The surface this antibody Fv covers on heat shock protein Hsp15, from Paracoccus, takes in a helix, neighboring strands and loops, and is rich in charged side chains. Nothing here was tested at the bench: structures and binding outcomes alike are computed.

Target sequence: MSETAETLRLDKWLFFARFFKSRGVAAERIERGGIRLNGQPCRKPGRAIRPGDLIVISAFGHLRCIRVTALPERRGPASEARESYEILDDGAAQKSG

Starting design: VH: DVQLQESGPSLVKPSQTLSLTCSVTGDSISSKRQSWIRKFPGNRLEYMGYVLSETSTSYNPSLKSRISITRDTSKNQYYLDLNSVTTEDTATYYCANLKQGYWGQGTLVTVSA VL: DIVLTQSPATLSVTPGNSVSLSCRASQSIYRVLHWYQQKSHESPRLLIKYASESISGIPSRFSGSGSGTDFTLSINSVETEDFGMYFCQQTARFPYTFGGGTKLEIK

Predicted starting complex, target first:
């Protein structure tokens, strides 16, 4: 699905990538605000995202700037989920390289 | 530092199976997409496929009936098997982790009678 | 499959001059295009990711631009070590595909 699909819903992606424990929690967090997609506020859980998109989200007590690198087909283990994104910050290029 | 190295035969006869190994040092392959790419004479590159886990692989449709990509996490190796080769499969084969930007040196495989 | 068409096939340049290499996609790939350099007997080296993002350790004379279907790699003040093959790659849709390459050679 993800390798052959162009997009995935934002709430599904956040759940599959393990930023939230359920799709419902992800959707509720999106609707409450505090998530930016490509620099713009996003309150729509069904907003389509694609590889290359940038998401800014407050998660686990920290503000995260995240690049979507893949659209997973399922919620896999945490280690597989981390393959779906890369974390960007002031030092991200040095640490990711 | 992460290093990838291809190994296997440099000459394979038509109709046989081409089998290559990618050995990875400096990082675990255990949850990372591990790719195979080949470069034909004339500089054309083809993405062959990847393995992420025993249940998560993807293959280029042009190769899907002939290709298998597998791994052994205890040896930190992953493998390419390409069945029923012809002279058109002559190429330099690379293993790669595209997300991290690491490529092996490449290995030339010639398919010739 | 998404076809990436690179032009020109060969680009002859005097060191010190600037050049632009083109990659055109058969359908929109948004910004999900990457540029590689490959010199003789070497592995491909990633120069630019996601159309325009720099890579640590790559000289600043390399830059990328474009979105949708039209993409450009620019090299300001070409150095002698820059001669070789340049490929674009898309990872927006599987199977991932590469362009046919541009050979950058000394004039």
């Amino acid at each position: 699905m993800s390798e052959t699909a162009e997009t995935l819903r934002l709430d599904k992606w956040l759940f599959f990538a393990r930023f939230f424990k359920s799709r419902g929690v992800a959707a509720e967090r999106i609707e409450r605000g505090g998530i930016r997609l490509n620099g713009q506020p996003c309150r729509k859980p069904g907003r389509a995202i694609r590889p290359g998109d940038l998401i800014v989200i407050s998660a686990f007590g920290h503000l995260r700037c995240i690049r979507v690198t893949a659209l997973p087909e399922r919620r896999g283990p945490a280690s597989e989920a981390r393959e779906s994104y890369e974390i960007l910050d002031d030092g991200a290029a040095q640490k990711s390289g | 530092d992460v290093q990838l190295q291809e190994s296997g035969p440099s000459l394979v006869k038509p109709s046989q199976t081409l089998s290559l190994t990618c050995s990875v040092t400096g990082d675990s392959i255990s949850s990372k997409r591990q790719s195979w790419i080949r470069k034909f004479p004339g500089n054309r590159l083809e993405y062959m496929g990847y393995v992420l886990s025993e249940t998560s692989t993807s293959y280029n449709p042009s190769l899907k009936s002939r290709i298998s990509i597998t791994r052994d996490t205890s040896k930190n190796q992953y493998y390419l098997d390409l069945n029923s080769v012809t002279t058109e499969d002559t190429a330099t084969y690379y293993c790669a982790n595209l997300k991290q930007g690491y490529w092996g040196q490449g290995t030339l495989v010639t398919v010739s009678a | 499959d998404i076809v990436l068409t690179q032009s020109p096939a060969t680009l002859s340049v005097t060191p010190g001059n600037s050049v632009s290499l083109s990659c055109r996609a058969s359908q929109s790939i948004y910004r999900v295009l990457h540029w590689y350099q490959q010199k003789s007997h070497e592995s491909p080296r990633l120069l630019i990711k996601y159309a325009s993002e720099s890579i640590s350790g790559i000289p600043s004379r390399f830059s990328g631009s474009g979105s949708g279907t039209d993409f450009t790699l620019s090299i300001n003040s070409v150095e002698t070590e820059d001669f070789g093959m340049y490929f674009c790659q898309q990872t927006a849709r599987f199977p991932y595909t590469f362009g046919g390459g541009t050979k950058l050679e000394i004039k």

Numbering runs sequentially along each chain, and binder residues are marked heavy or light. At the start, the heavy chain lies against the target's S79, E80, R82, E83 and Y85. The light chain reaches its E3, E6, R50, P51, G52, R67 and E86. Each design is compared with the baseline, the best design so far.

## Design 1: heavy 100

What does heavy Q100R, in CDR-H3, do to binding?

Prediction: Predicted binding is stronger. The glutamine has no lasting contact with the target, whereas arginine forms a salt bridge with E83 on the target's helix. Its length and positive charge probably suit this acidic patch, even though light R31 now sits near the target's like-charged R67. The replacement joins the baseline.

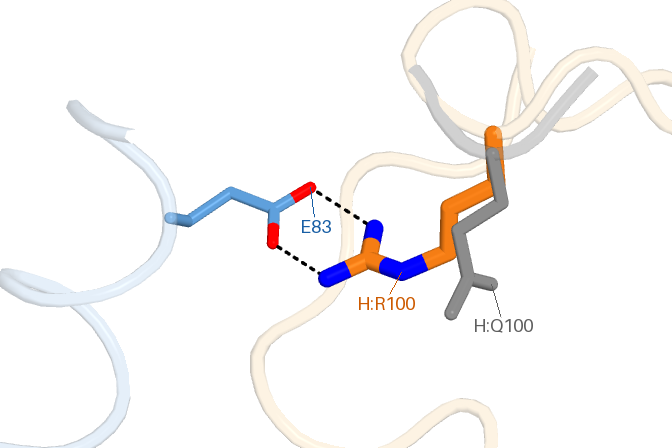
Heavy Q100R beside target E83, with the old side chain gray, the new one orange and target residues blue. Only one of the repeated predictions is pictured each time, with dashes for its possible hydrogen bonds; some don't hold up in repeat predictions, and the text doesn't count them.

## Design 2: light 30, 50 and 53

How do light Y30V in CDR-L1 and light Y50Q and E53T in CDR-L2 fare together?

Prediction: They are strongly disfavored by the calculation. In the baseline, light Y30 rests against target R50, light Y50 lies on target G52 and R67, and light E53 pairs with R67. The variant cannot be placed reliably, so its contacts are unknown. Losing two aromatic rings and a negative charge may leave those arginines without partners, but no single replacement can be blamed.

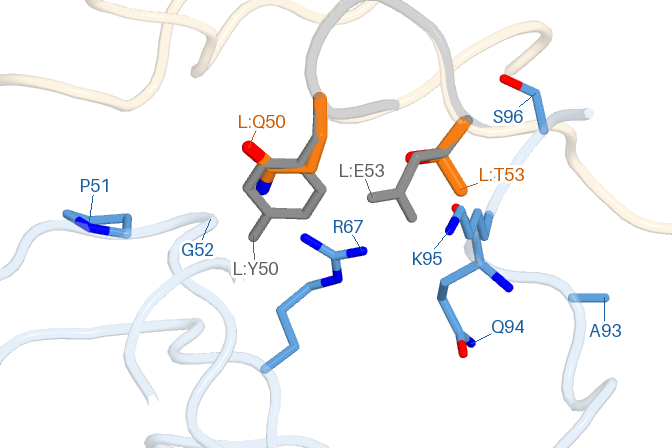
Light Y50Q and E53T, laid onto the earlier design's pose, near target P51, G52 and R67.

## Design 3: light 94

Does light F94L, in CDR-L3, make a difference?

Prediction: Predicted affinity is essentially unchanged. The phenylalanine has no steady partner in this baseline, and leucine only grazes target E6, so little seems to depend on the ring. The baseline stays.

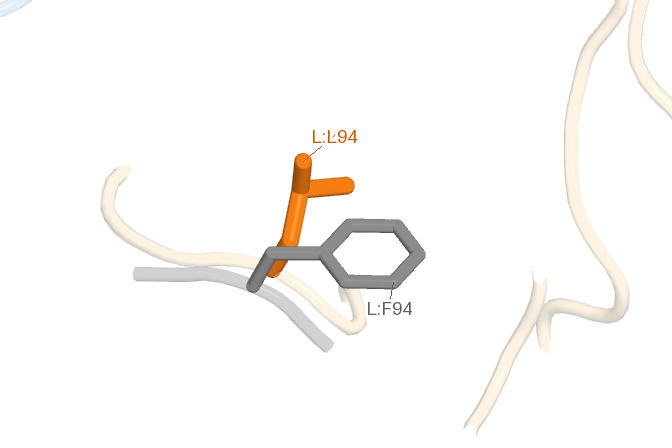
Light F94L, with no target residue close enough to be drawn.

## Design 4: light 52, 53 and 54

What follows from light S52L, E53M and S54Q, side by side in CDR-L2?

Prediction: The design underperforms badly in silico. Neither serine holds a steady contact, but light E53 forms a salt bridge with target R67, which uncharged methionine cannot make. That loss is a plausible cause, though three residues change and the variant has no trustworthy pose.

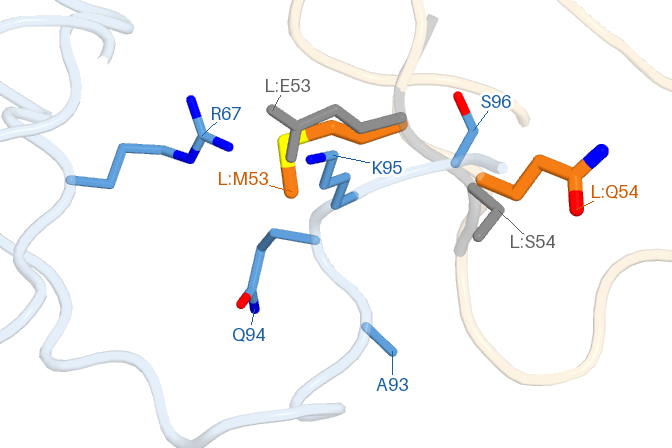
Light E53M and S54Q, laid onto the earlier design's pose, near target R67, Q94 and K95.

## Design 5: light 50

What happens with light Y50T alone, in CDR-L2?

Prediction: Predicted binding is much weaker. Tyrosine spreads its ring over target G52 and R67, and with threonine no dependable pose emerges. A short, branched side chain probably cannot supply the flat surface that an arginine readily lies against.

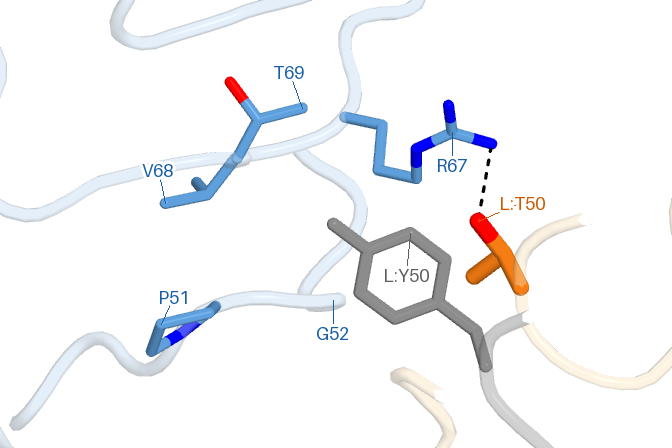
Light Y50T near target P51, G52 and R67.

## Design 6: light 52

And light S52Q, in the same loop?

Prediction: The calculation has no real preference. Neither serine nor glutamine engages the target consistently. The pose shifts and light V32 leaves target P51, with no apparent net cost. The replacement is not kept.

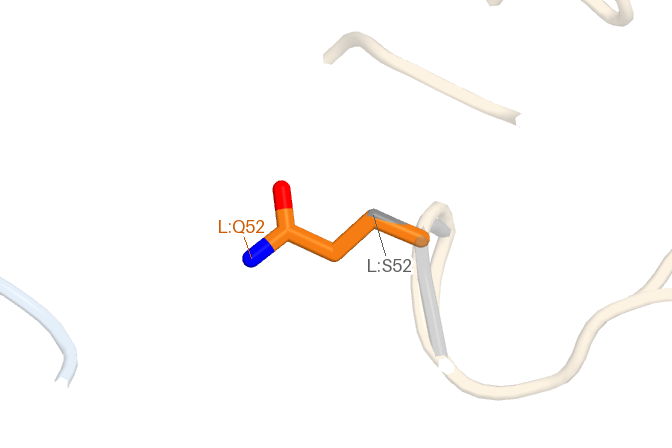
Light S52Q, with the old binder laid onto the new pose and no target residue close enough to be drawn.

## Design 7: heavy 31

How does heavy S31R, in CDR-H1, affect the complex?

Prediction: Predicted affinity is far lower. Serine hydrogen-bonds to target S79 and sits snugly against S79 and E80. Arginine might seem a natural partner for E80, yet the binder can no longer be positioned with confidence. Its bulk may be hard to accommodate so close to the helix.

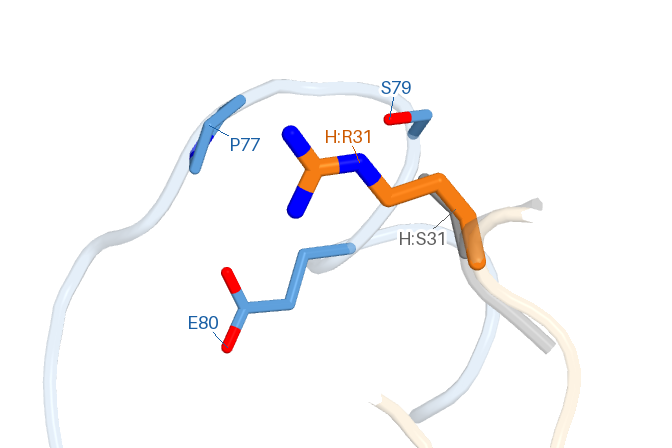
Heavy S31R near target P77, S79 and E80.

## Design 8: light 49

What comes of light K49H, a framework replacement next to CDR-L2?

Prediction: It is heavily disfavored by the calculation. Lysine forms a salt bridge with target E86, while the histidine variant yields no reliable pose. Histidine is shorter and mostly uncharged at neutral pH, so it probably cannot sustain that pairing.

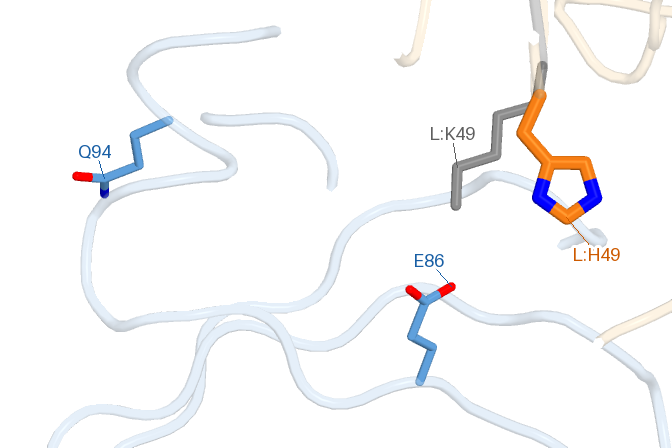
Light K49H near target E86 and Q94.

## Design 9: heavy 31 and light 30

How does heavy S31G combine with light Y30R?

Prediction: The pair outperforms the baseline in silico. Glycine gives up the hydrogen bond to target S79 and only brushes S79, E80 and E83. Light R30 lies against target R50, as tyrosine did, despite their like charges. It also hydrogen-bonds to the backbone of target P51 and forms a salt bridge with target D53.

The pose shifts: light V32 leaves target P51, and light K49 takes over from light R31 as the positive charge near target R67. The new arginine contacts are an appealing explanation, but glycine may help the binder settle, and neither replacement is tried alone. Both are carried forward.

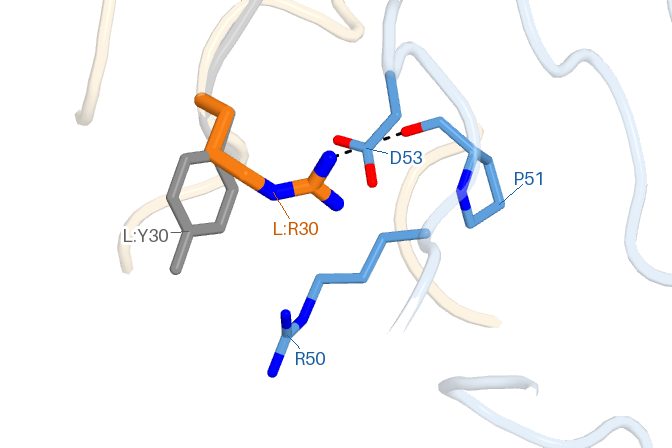
Light Y30R near target R50, P51 and D53, with the old binder laid onto the new pose.

## Design 10: heavy 31 and light 53

What do heavy G31R and light E53D do on this baseline?

Prediction: Predicted binding is far weaker. Where glycine made only glancing contact, heavy R31 leans on target P77 and pairs with E80, but also approaches the positive R74. Light D53 keeps the glutamate's salt bridge to target R67. Elsewhere, heavy S58 and light F94 lose contact with target T4.

Both designs with arginine at heavy 31 do poorly, which casts suspicion on it, although the shorter aspartate may contribute. A new salt bridge does not guarantee a gain.

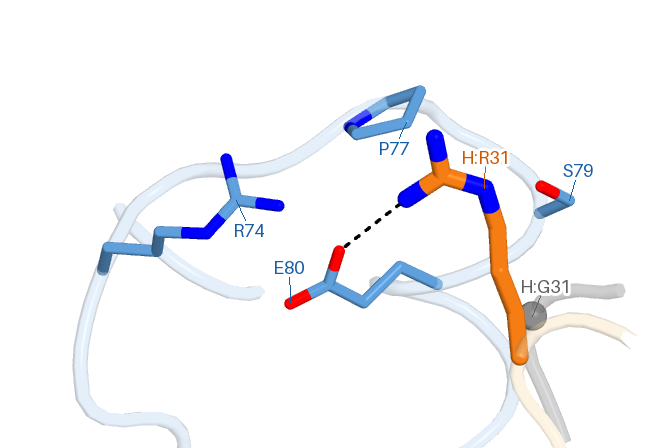
Heavy G31R near target R74, P77, S79 and E80.

## Design 11: heavy 55 and 58

Do heavy T55V and S58I, both in CDR-H2, change anything?

Prediction: Predicted affinity stays about level. Valine skims target R74 just as threonine does. Isoleucine trades the serine's hydrogen bond with target T4 for packing against it, while light F94 loses its contact with T4. These hydrophobic replacements bring no evident net benefit, and neither is kept.

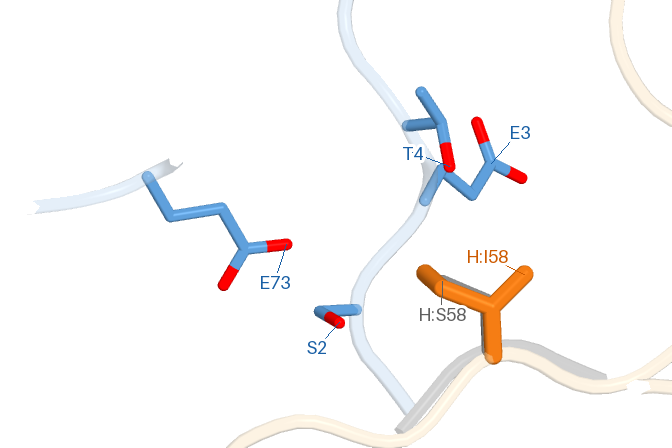
Heavy S58I near target S2, E3, T4 and E73.

## Design 12: heavy 32, heavy 99 and light 93

What is the effect of heavy K32R (CDR-H1), heavy K99S (CDR-H3) and light R93N (CDR-L3)?

Prediction: The combination underperforms by a wide margin in silico. Heavy R32 turns the lysine's packing against target E83 into a salt bridge. However, heavy K99 lies along target T69 and hydrogen-bonds to the backbone of R82, E83 and Y85, whereas serine hardly reaches E83. Light N93 offers target E6 a hydrogen bond in place of the arginine's packing and salt bridge. Shortening two long, positive side chains probably outweighs any gain, though their shares cannot be separated.

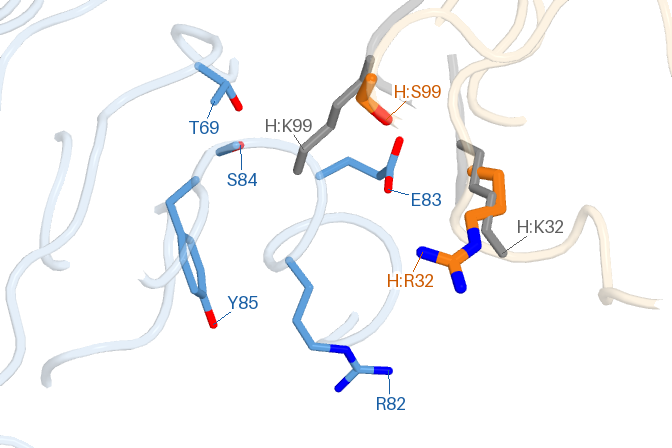
Heavy K99S and K32R near target T69, R82, E83, S84 and Y85.

## Design 13: heavy 58, light 49 and light 94

Where do heavy S58N, light K49R and light F94L lead?

Prediction: They are favored by the calculation. Heavy N58 drops the serine's hydrogen bond to target T4, and light L94 exchanges packing on T4 for a faint touch of E3. Light R49, like lysine, pairs with target E86 while sitting near R67. Light Y50 loses its contact with target G52.

These contacts do not explain the gain. Arginine may suit E86 better, and light F94L made little difference on an earlier baseline, but credit remains unassigned. All three enter the baseline.

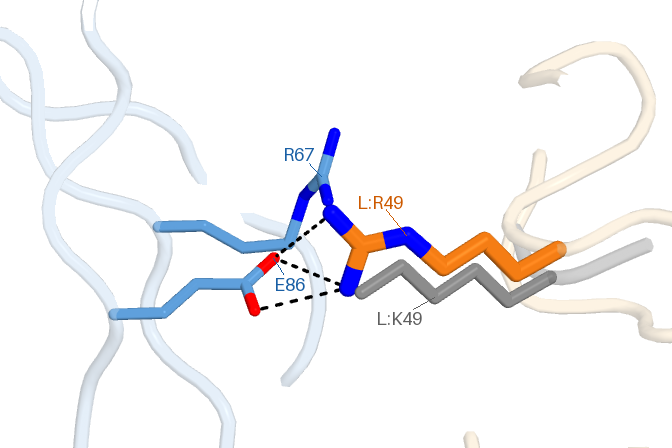
Light K49R near target R67 and E86.

## Design 14: heavy 55

What about heavy T55I, in CDR-H2?

Prediction: Predicted binding is much the same. The larger isoleucine rests against target R74, which threonine only brushes, but the extra contact seems to count for little. The baseline keeps threonine.

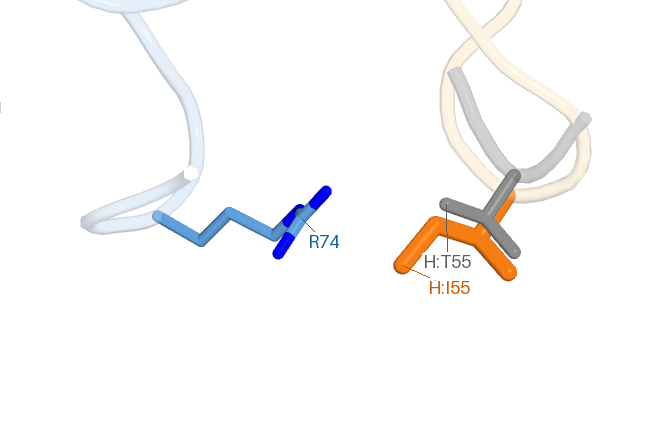
Heavy T55I near target R74.

## Design 15: light 31

Does light R31K, in CDR-L1, matter?

Prediction: It performs on a par with the baseline in silico. Arginine just reaches target S96, and lysine has no persistent contact, so there is apparently little to lose. Arginine stays.

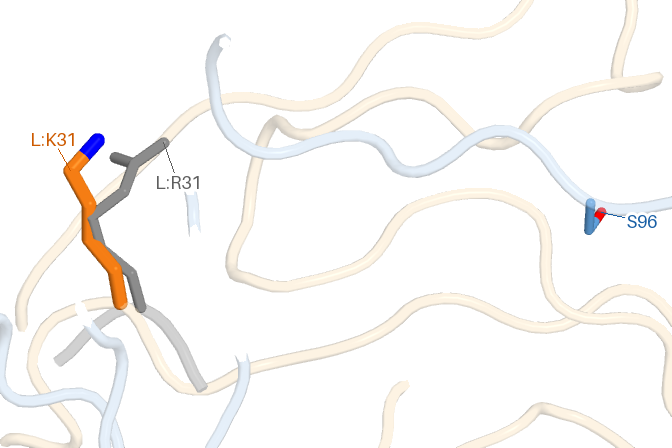
Light R31K near target S96.

## Design 16: light 31, 94 and 95

How do light R31Q, L94I and P95I, in CDR-L1 and CDR-L3, compare with the baseline?

Prediction: Predicted affinity hardly moves. Light Q31 swaps a faint contact with target S96 for a hydrogen bond to the backbone of G52. Light I94 grazes target T4 instead of E3, and neither proline nor isoleucine at light 95 engages the target steadily. These positions appear tolerant, and none of the replacements is kept.

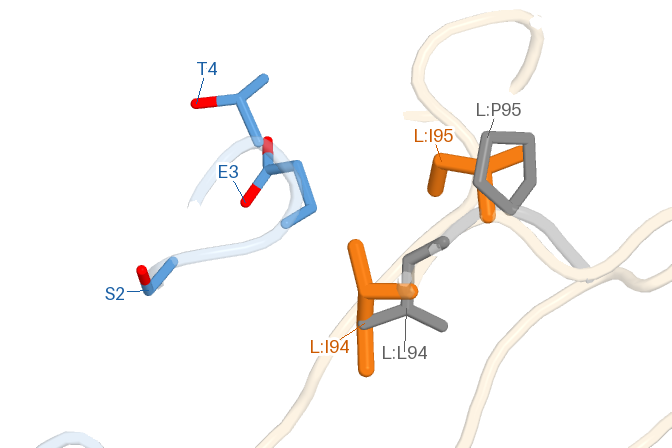
Light L94I and P95I near target S2, E3 and T4.

## What the target wants

The best overall is design 13, carrying heavy S31G, S58N and Q100R with light Y30R, K49R and F94L. Its predicted binding is far stronger than that of the starting design, and its interface is modelled with confidence.

Final design: VH: DVQLQESGPSLVKPSQTLSLTCSVTGDSISGKRQSWIRKFPGNRLEYMGYVLSETSTNYNPSLKSRISITRDTSKNQYYLDLNSVTTEDTATYYCANLKRGYWGQGTLVTVSA VL: DIVLTQSPATLSVTPGNSVSLSCRASQSIRRVLHWYQQKSHESPRLLIRYASESISGIPSRFSGSGSGTDFTLSINSVETEDFGMYFCQQTARLPYTFGGGTKLEIK

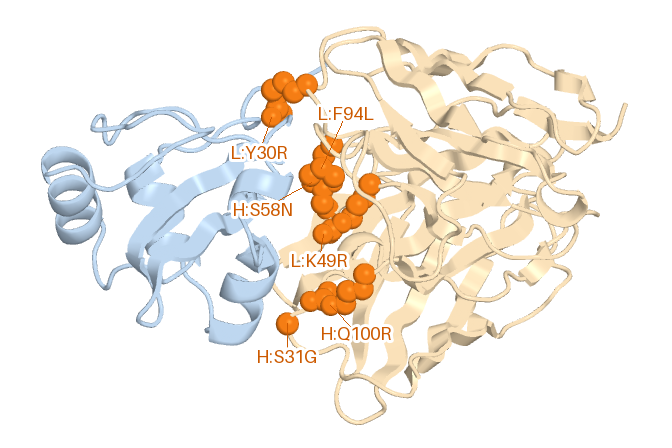
The whole final complex, with the target pale blue, the binder pale orange and side chains that differ from the start as orange spheres.

The predictions favor long, positive side chains facing the target's acidic residues: heavy R100 for E83, light R49 for E86, light R30 for D53 and light R93 for E6. Heavy K99 reaches the target backbone at R82, E83 and Y85, while heavy K32, R33 and L52 complete the contact with the helix. Target R67 calls for different chemistry, the aromatic ring of light Y50 and the negative charge of light E53. Single replacements give the clearest support at heavy 100, light 49 and light 50; the case for light 30, 53 and 93 and heavy 99 rests on combinations and contacts.

The calculations also favor a small residue at heavy 31. They argue against arginine there, histidine at light 49, threonine at light 50, and combinations that strip the charge from light 53 or from heavy 99 and light 93. At heavy 55 and 58 and light 31, 52, 94 and 95, the replacements tried show no clear predicted benefit of their own.